# Editing a minibinder against an anti-sigma factor antagonist

The target is an anti-sigma factor antagonist.

Target sequence: MADNREAVGHGRLTVVRTETDDITVLGLDGEIDHQSVGGLTRALSPADTAAGRRVVVDLSQVTFMDSSGVNALIGAFHSTQTAQGWLRLVGARGAVLRTLQLVGLDTFVPFHPTLEDALAATDPDN

Starting binder: SREEIDELIRRIAEIFERLSGEGSWLFEYTLKRLVDNKDAEELKADLEELFELFSGPDWSESDKEELEDLADRLVEAKRELEEEEQ

Structure prediction before any mutation:
């Protein structure tokens, strides 16, 4: 039988979801735009993440992000806050980092250089 | 005046919401943060970049001109506020 472990793709974006120690980790690869963002939005949905409260989004393999990606991340932030959890971002760089800093996401969502750092971090709002 | 700045922010945010379909709180938050954390020259540059980020092919020249006018007025109001704080 064929192996069905392929990551879910939508447009030019691949989203790989991993659960570890009650943390949902979303590994993103490719480009986030209006055509591809649906995969990210579905992965961020509280109905699809049983623990939905603690989310890491790994942006290290993301090469492009438009306003739809920004909106998805802000929505996820609000969702995790409502659930008394947190959202952390990993590996944002280049134009993606510039875009997120422009809208001020770095003022209320912690950014980390690596997944290991994000998983080890303590909540800065404590 | 701060009142003029807040009115300009709201007007810009309403246009973005109409053009992009995004919620107005995002644009108001973004604009307030830029005004509060940047000097007038930095604000001008960041507003141009913000417009490019959210612009789409369906934006008319009239919409672009209206946003540019409001942005110029916001930058001037910010400069006036900076002068008052000296």
């Amino acid at each position: 039988m064929a192996d069905n472990r392929e990551a879910v793709g939508h447009g030019r974006l691949t989203v790989v979801r991993t659960e570890t120690d009650d943390i949902t980790v979303l590994g993103l690869d490719g480009e986030i735009d209006h055509q591809s963002v649906g995969g990210l939005t579905r992965a961020l949905s509280p109905a699809d993440t049983a623990a939905g409260r603690r989310v890491v989004v790994d942006l290290s393999q993301v090469t492009f992000m438009d306003s739809s990606g920004v909106n998805a991340l802000i929505g996820a932030f609000h969702s995790t806050q409502t659930a008394q959890g947190w959202l952390r971002l990993v590996g944002a760089r280049g134009a993606v980092l510039r875009t997120l800093q422009l809208v001020g996401l770095d003022t209320f969502v912690p950014f980390h250089p690596t997944l290991e750092d994000a998983l080890a971090a303590t909540d800065p709002d404590n | 005046s701060r009142e003029e700045i807040d009115e300009l922010i709201r007007r810009i945010a309403e246009i973005f919401e109409r053009l992009s379909g995004e919620g107005s709180w995002l644009f108001e938050y973004t604009l307030k943060r830029l005004v509060d954390n940047k000097d007038a020259e930095e604000l001008k540059a960041d507003l141009e970049e913000l417009f490019e980020l959210f612009s789409g092919p369906d934006w008319s020249e009239s919409d672009k001109e209206e946003l540019e006018d409001l942005a110029d007025r916001l930058v001037e109001a910010k400069r006036e506020l900076e002068e008052e704080e000296q």

All structures and binding outcomes here are computational predictions, not measurements.

## Variant 1: Y29→A/E49→F

Predicted affinity decreases sharply with Y29→A/E49→F compared with the starting design, our first baseline. Binder Y29, in helix 2, hydrogen-bonds to target T107 and rests against target F108, while binder E49, in helix 3, forms a salt bridge with target R98 and touches target L102. Alanine removes the ring and hydroxyl, and phenylalanine removes the charge. The variant cannot be placed reliably on the target, and either edit could be responsible.

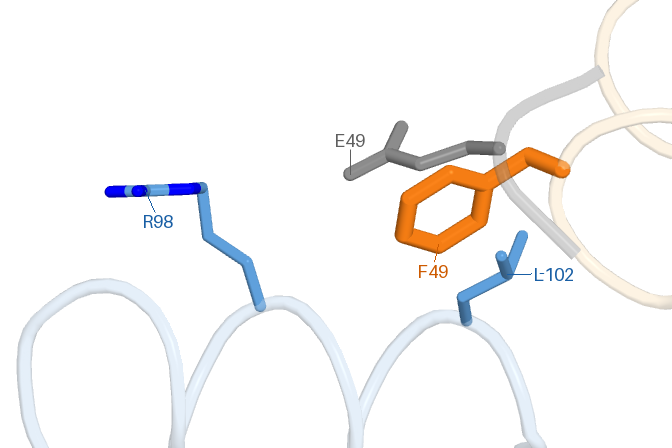
E49→F beside target R98 and L102, with the old side chain in gray, the new one in orange and target residues in blue. Here and below, any dashes link polar atoms that lie close in one sampled model; some don't hold up in repeat predictions, and the text doesn't count them.

## Variant 2: F54→Y

F54→Y outperforms the baseline in silico. In helix 3, the phenylalanine lies against target S67 and V103. Tyrosine keeps only the S67 contact, and elsewhere binder R33 settles against target G104. A ring with a hydroxyl may suit this partly polar patch, although the contacts do not clearly explain the gain. Y54 is carried forward in the new baseline.

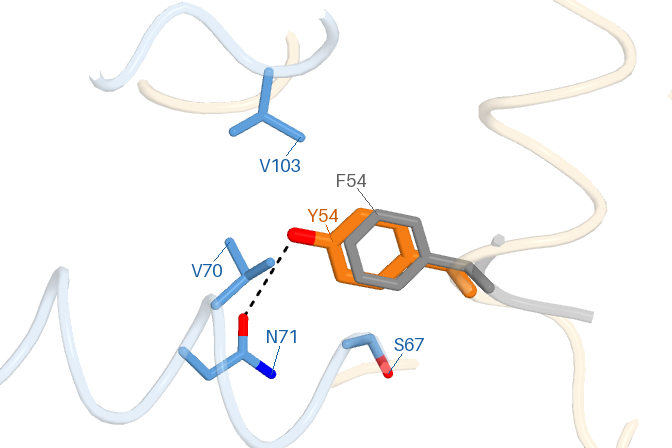
F54→Y with target S67, V70, N71 and V103.

## Variant 3: T30→V/L34→K

With T30→V/L34→K, both in helix 2, the design is expected to be a much weaker binder. Binder T30 hydrogen-bonds to the backbone of target V103. Valine is similar in size but has no hydroxyl, and it only grazes that region. Binder position 34 hardly reaches target L102 as either leucine or lysine. Hydrogen bonds from binder E22, Y29 and R33 to target N71, T107 and Q101, respectively, also disappear. New packing by binder W25 and L26 apparently cannot make up for the polar losses.

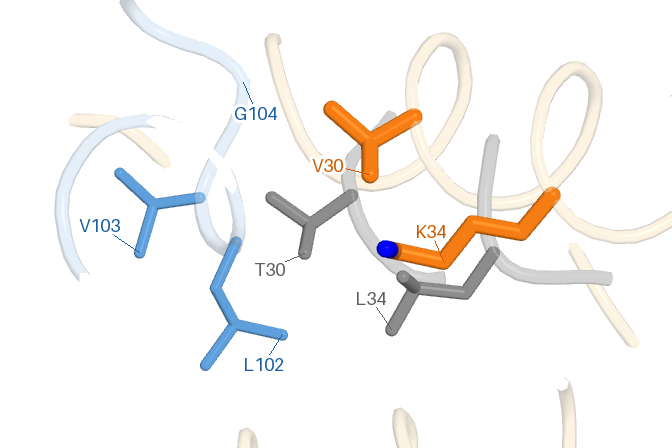
T30→V/L34→K near target L102, V103 and G104.

## Variant 4: E22→R/E49→H

Computed binding goes down with E22→R/E49→H. The binder's loop residue E22 hydrogen-bonds to target N71, whereas arginine touches it without that bond. In helix 3, histidine loses most of the contact that glutamate makes with target L102. Either loss could matter, as could the removal of negative charge.

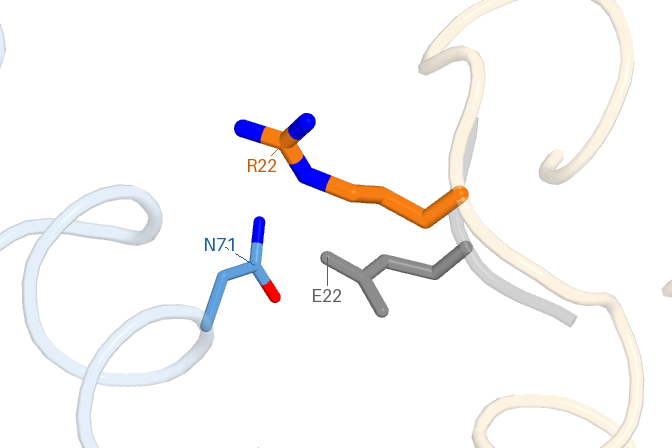
E22→R next to target N71.

## Variant 5: E22→G/R33→L

E22→G/R33→L is computed to be highly unfavorable. In the baseline, binder R33 reaches from helix 2 to hydrogen-bond with the backbone of target Q101 and L102. A leucine side chain cannot do that, and glycine has no side chain to replace the bond from binder E22 to target N71. No dependable bound structure emerges, so this explanation is inferred from the old contacts.

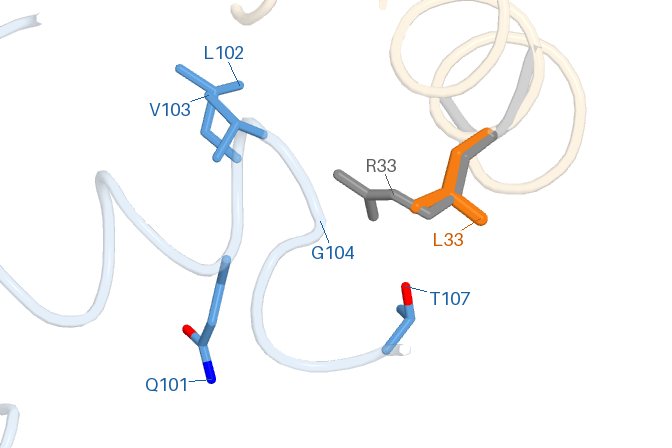
R33→L, overlaid on the earlier design's pose, with target Q101, L102, V103, G104 and T107.

## Variant 6: E49→M/L53→Y

The helix 3 pair E49→M/L53→Y underperforms badly in silico. Binder E49 lies against target L102, and binder L53 fits against target D66, S67 and T99. Tyrosine might be too bulky for the leucine's place, but the variant's placement is too uncertain to confirm this, and methionine may contribute too.

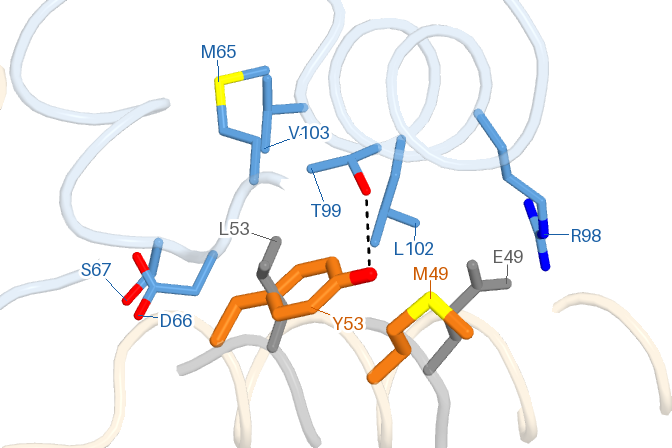
E49→M/L53→Y with target residues including D66, S67, R98, T99 and L102.

## Variant 7: L34→K/E65→R

Predicted affinity increases with L34→K/E65→R. Where leucine only brushes target L102, binder K34 now hydrogen-bonds to its backbone, a natural job for a long side chain ending in an amine. Binder position 65, in helix 4, has no lasting target contact before or after. Binder W25 shifts from target H78 to F77 and F108, binder L26 gains target V103, and binder E22 lets go of target N71.

Lysine is the likelier contributor, though neither edit is tested alone. Its presence here also casts suspicion on T30→V in variant 3. Both K34 and R65 join the baseline.

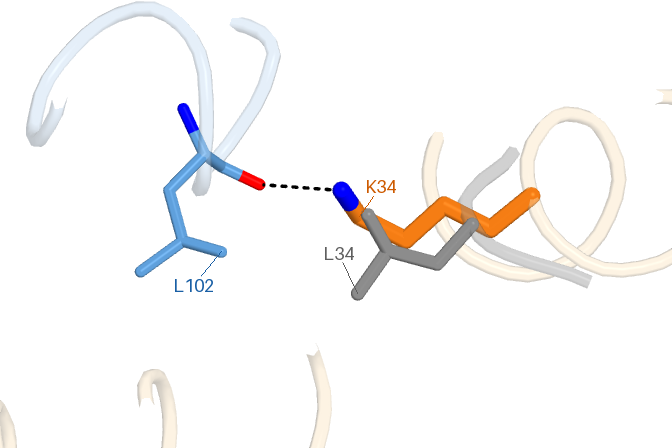
L34→K beside target L102.

## Variant 8: S20→G/L50→V

S20→G/L50→V sends computed binding far down. Binder L50, in helix 3, spans target L102 and V103, but the shorter valine reaches only L102. Binder S20, in helix 1, is marginal to the interface, as is its replacement. Binder F27 also loses target I74 and V103, and binder Y54 loses its packing against target N71. Both new residues are poorer helix formers, so a looser scaffold may add to the lost hydrophobic contact.

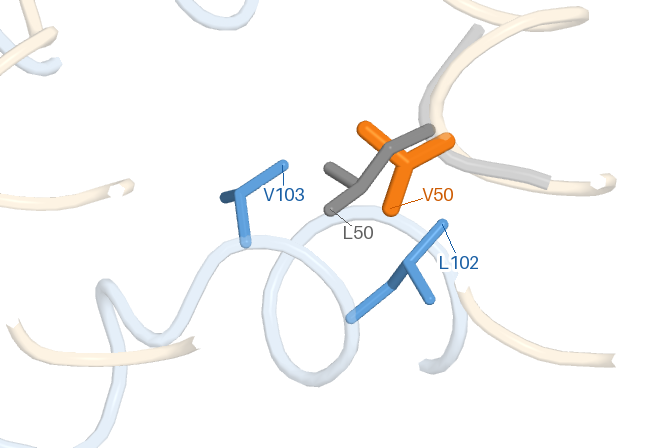
L50→V with target L102 and V103.

## Variant 9: W25→T/T30→V

A much weaker binder is expected from W25→T/T30→V. In helix 2, binder W25 lies against the aromatic target residues F77 and F108, while the small threonine makes no stable contact. Binder V30 still touches target V103 and G104 but cannot make the hydrogen bond to the V103 backbone. Binder L26 and F27 lose some packing too. Both the missing ring and the missing hydroxyl are plausible causes.

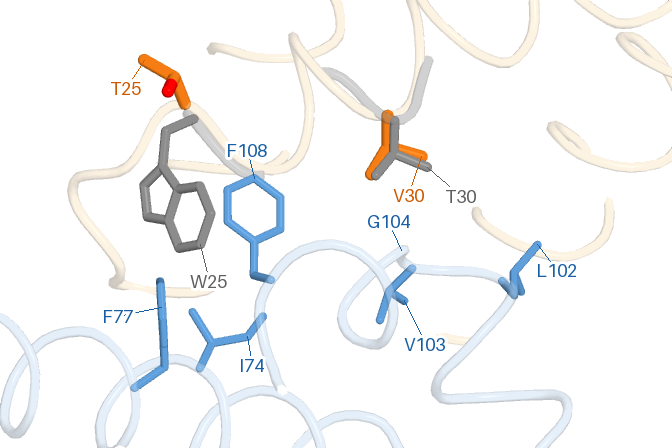
W25→T/T30→V with target residues including F77, V103, G104 and F108.

## Variant 10: S20→L/Y54→W

For S20→L/Y54→W, predicted affinity decreases steeply. Binder position 20 stays at the fringe. In the current baseline, binder Y54 touches target S67 and hydrogen-bonds to target N71. Tryptophan keeps S67 but trades N71 for target V70 and V103, while binder F27 loses target I74. Extra hydrophobic surface seems a poor substitute for the polar contact, though an effect of binder L20 cannot be excluded.

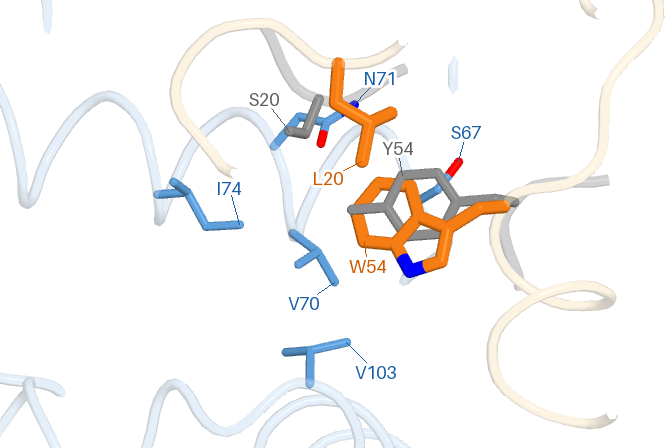
S20→L/Y54→W with target S67, V70, N71, I74 and V103.

## Variant 11: K34→R/Y54→F

K34→R/Y54→F underperforms the baseline by a wide margin in silico. Binder R34 keeps the backbone hydrogen bond to target L102 and also bonds to target Q101. Binder F54, lacking the hydroxyl, leaves target N71 for V70 and V103, much as tryptophan does. Binder F27, T30 and D46 lose contacts, while binder L53 gains target L102. Variant 2 makes the return to phenylalanine the natural suspect, but arginine may share the blame.

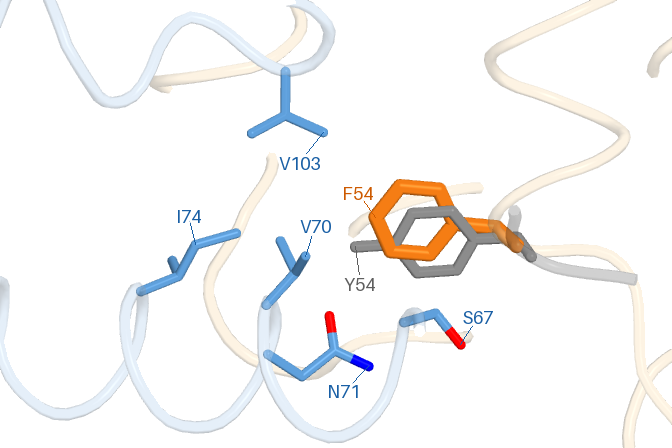
Y54→F with target S67, V70, N71, I74 and V103.

## Variant 12: Y54→S

On its own, Y54→S is computed to be strongly unfavorable. The tyrosine engages target S67 and N71, whereas the serine variant has no convincing docked arrangement. Serine retains a hydroxyl, so the ring probably matters as well, both for packing and for holding that hydroxyl within reach of the target.

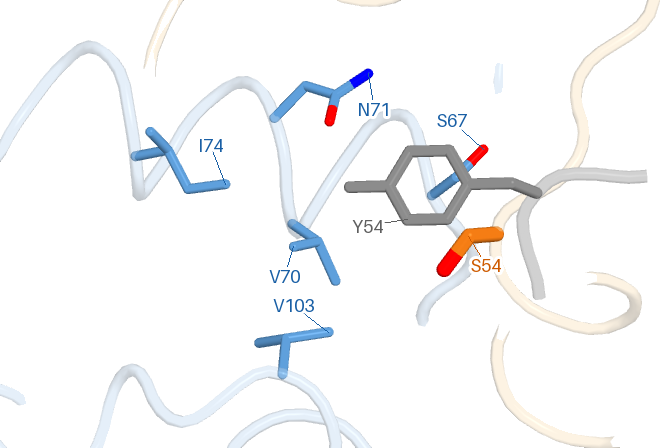
Y54→S, overlaid on the earlier design's pose, with target residues including S67 and N71.

## Variant 13: E83→V

Computed binding is essentially unchanged by E83→V. Neither side chain makes a persistent target contact from this spot in helix 4, which fits the neutral result. The baseline keeps E83.

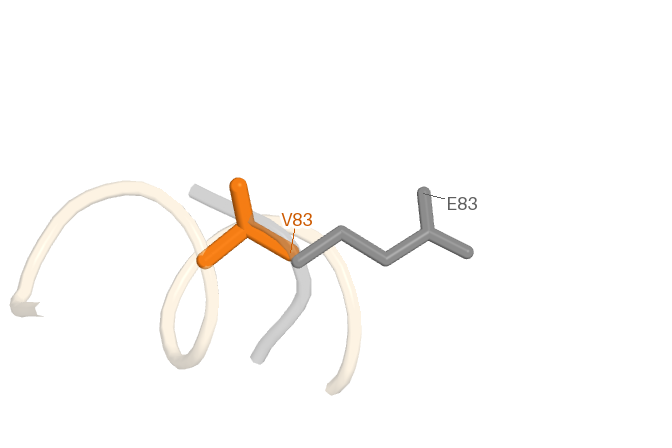
E83→V, with no target residue close enough to be drawn.

## Variant 14: L26→Y/F27→W

Computed binding goes up with L26→Y/F27→W in helix 2. Binder L26 touches target I74, V103, G104, L105 and F108. Tyrosine keeps the packing against I74, L105 and F108, extends to target F77 and H78, and hydrogen-bonds to the backbone of target V103 and L105. Its chemistry seems well matched to a hydrophobic patch bordered by exposed backbone. Binder W27 touches target I74 and V103 just as phenylalanine does, and binder W25 regains target H78.

Binder T30 loses its packing and its hydrogen bond to target V103, so that bond appears dispensable when binder Y26 engages the same backbone. The contacts point toward tyrosine, but the edits are not separated. Both enter the baseline.

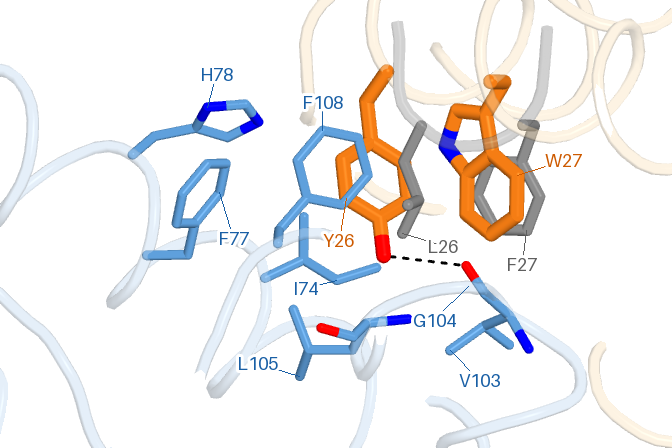
L26→Y/F27→W with target I74, F77, H78, V103, G104, L105 and F108.

## Variant 15: Y26→V/D46→M

Y26→V/D46→M is expected to give a far weaker binder. Of the broad patch that binder Y26 covers, valine reaches only target I74, and it makes none of the backbone hydrogen bonds. Binder position 46, in helix 3, touches target L102 either way. Binder T30 recovers its bond to target V103 and binder K34 bonds to target Q101, without rescuing the design. Losing the tyrosine is the likelier cause, though it is not isolated.

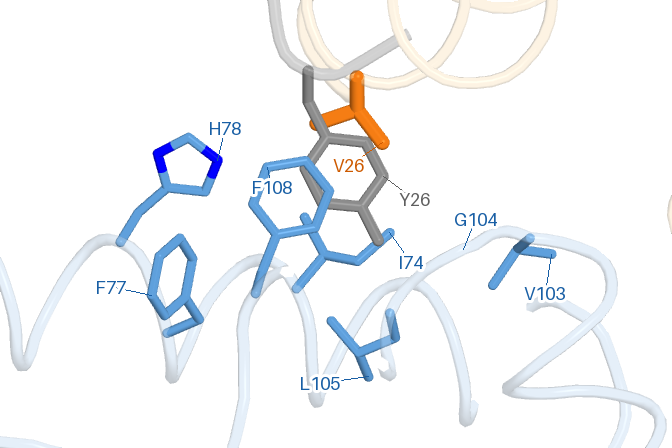
Y26→V with target residues including I74, F77, V103, L105 and F108.

## Variant 16: E49→L/L50→I

Predicted affinity stays about level with E49→L/L50→I. Both helix 3 positions contact target L102 before and after. Binder Y26 loses target F77 and H78, and binder W27 loses target I74, at no evident net cost. The glutamate's charge appears unnecessary in this setting, but the baseline stays as it is.

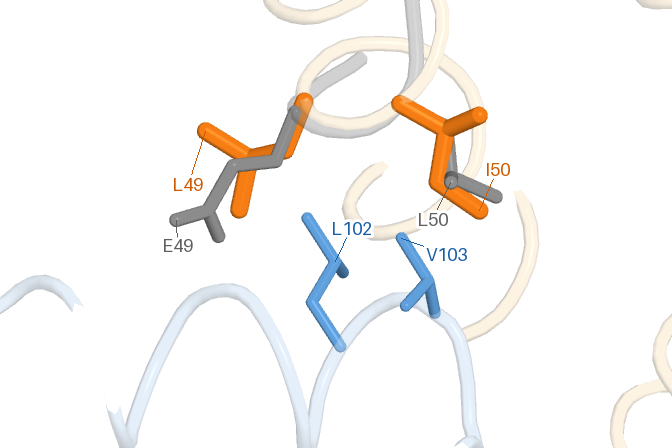
E49→L/L50→I beside target L102 and V103.

## Variant 17: L50→I

L50→I alone roughly matches the baseline in silico. Isoleucine maintains the contact with target L102, and binder Y26 and W27 lose the same contacts as in variant 16. This suggests that the edits in that pair are each close to neutral and are not cancelling each other. L50 is retained.

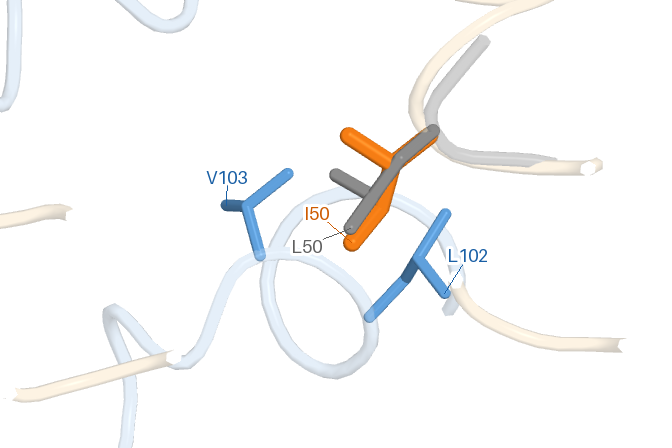
L50→I beside target L102 and V103.

## The final design and what the target wants

The best design is variant 14, which carries L26→Y/F27→W/L34→K/F54→Y/E65→R and is predicted to bind far better than the start, with a confidently modelled interface.

Final binder: SREEIDELIRRIAEIFERLSGEGSWYWEYTLKRKVDNKDAEELKADLEELFELYSGPDWSESDKRELEDLADRLVEAKRELEEEEQ

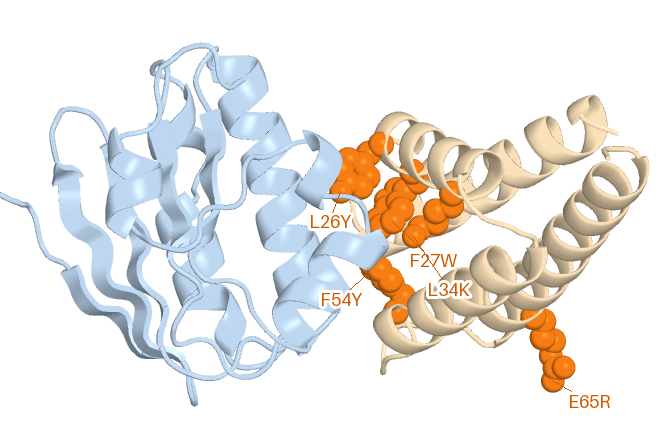
The whole final complex, with the target in pale blue, the binder in pale orange and side chains that differ from the start as orange spheres.

The predictions favor large aromatics at binder positions 25 to 27, supported by Y29, covering the target surface formed by I74, F77, H78, V103, L105 and F108. They also favor hydrogen-bond donors that reach the target backbone from L102 to L105, supplied here by binder Y26 and K34. At the edge, binder E22 hydrogen-bonds to target H78 and the backbone of target G75.

On binder helix 3, the clearest preference is tyrosine at 54, with a ring for packing against target S67 and a hydroxyl for target N71. Phenylalanine and serine each lower predicted affinity on their own, and tryptophan does so as part of a pair. Leucine or isoleucine at binder position 50 suits target L102, and binder L53 fits against target D66, S67 and T99.

The predictions argue against small side chains at binder positions 25, 26 and 29, valine at 30 or 50, leucine at 33 and tyrosine at 53, although each of these warnings comes from paired edits. Overall, they favor broad hydrophobic packing held by well-placed hydrogen bonds, and they give little support to trading those bonds for more hydrophobic surface.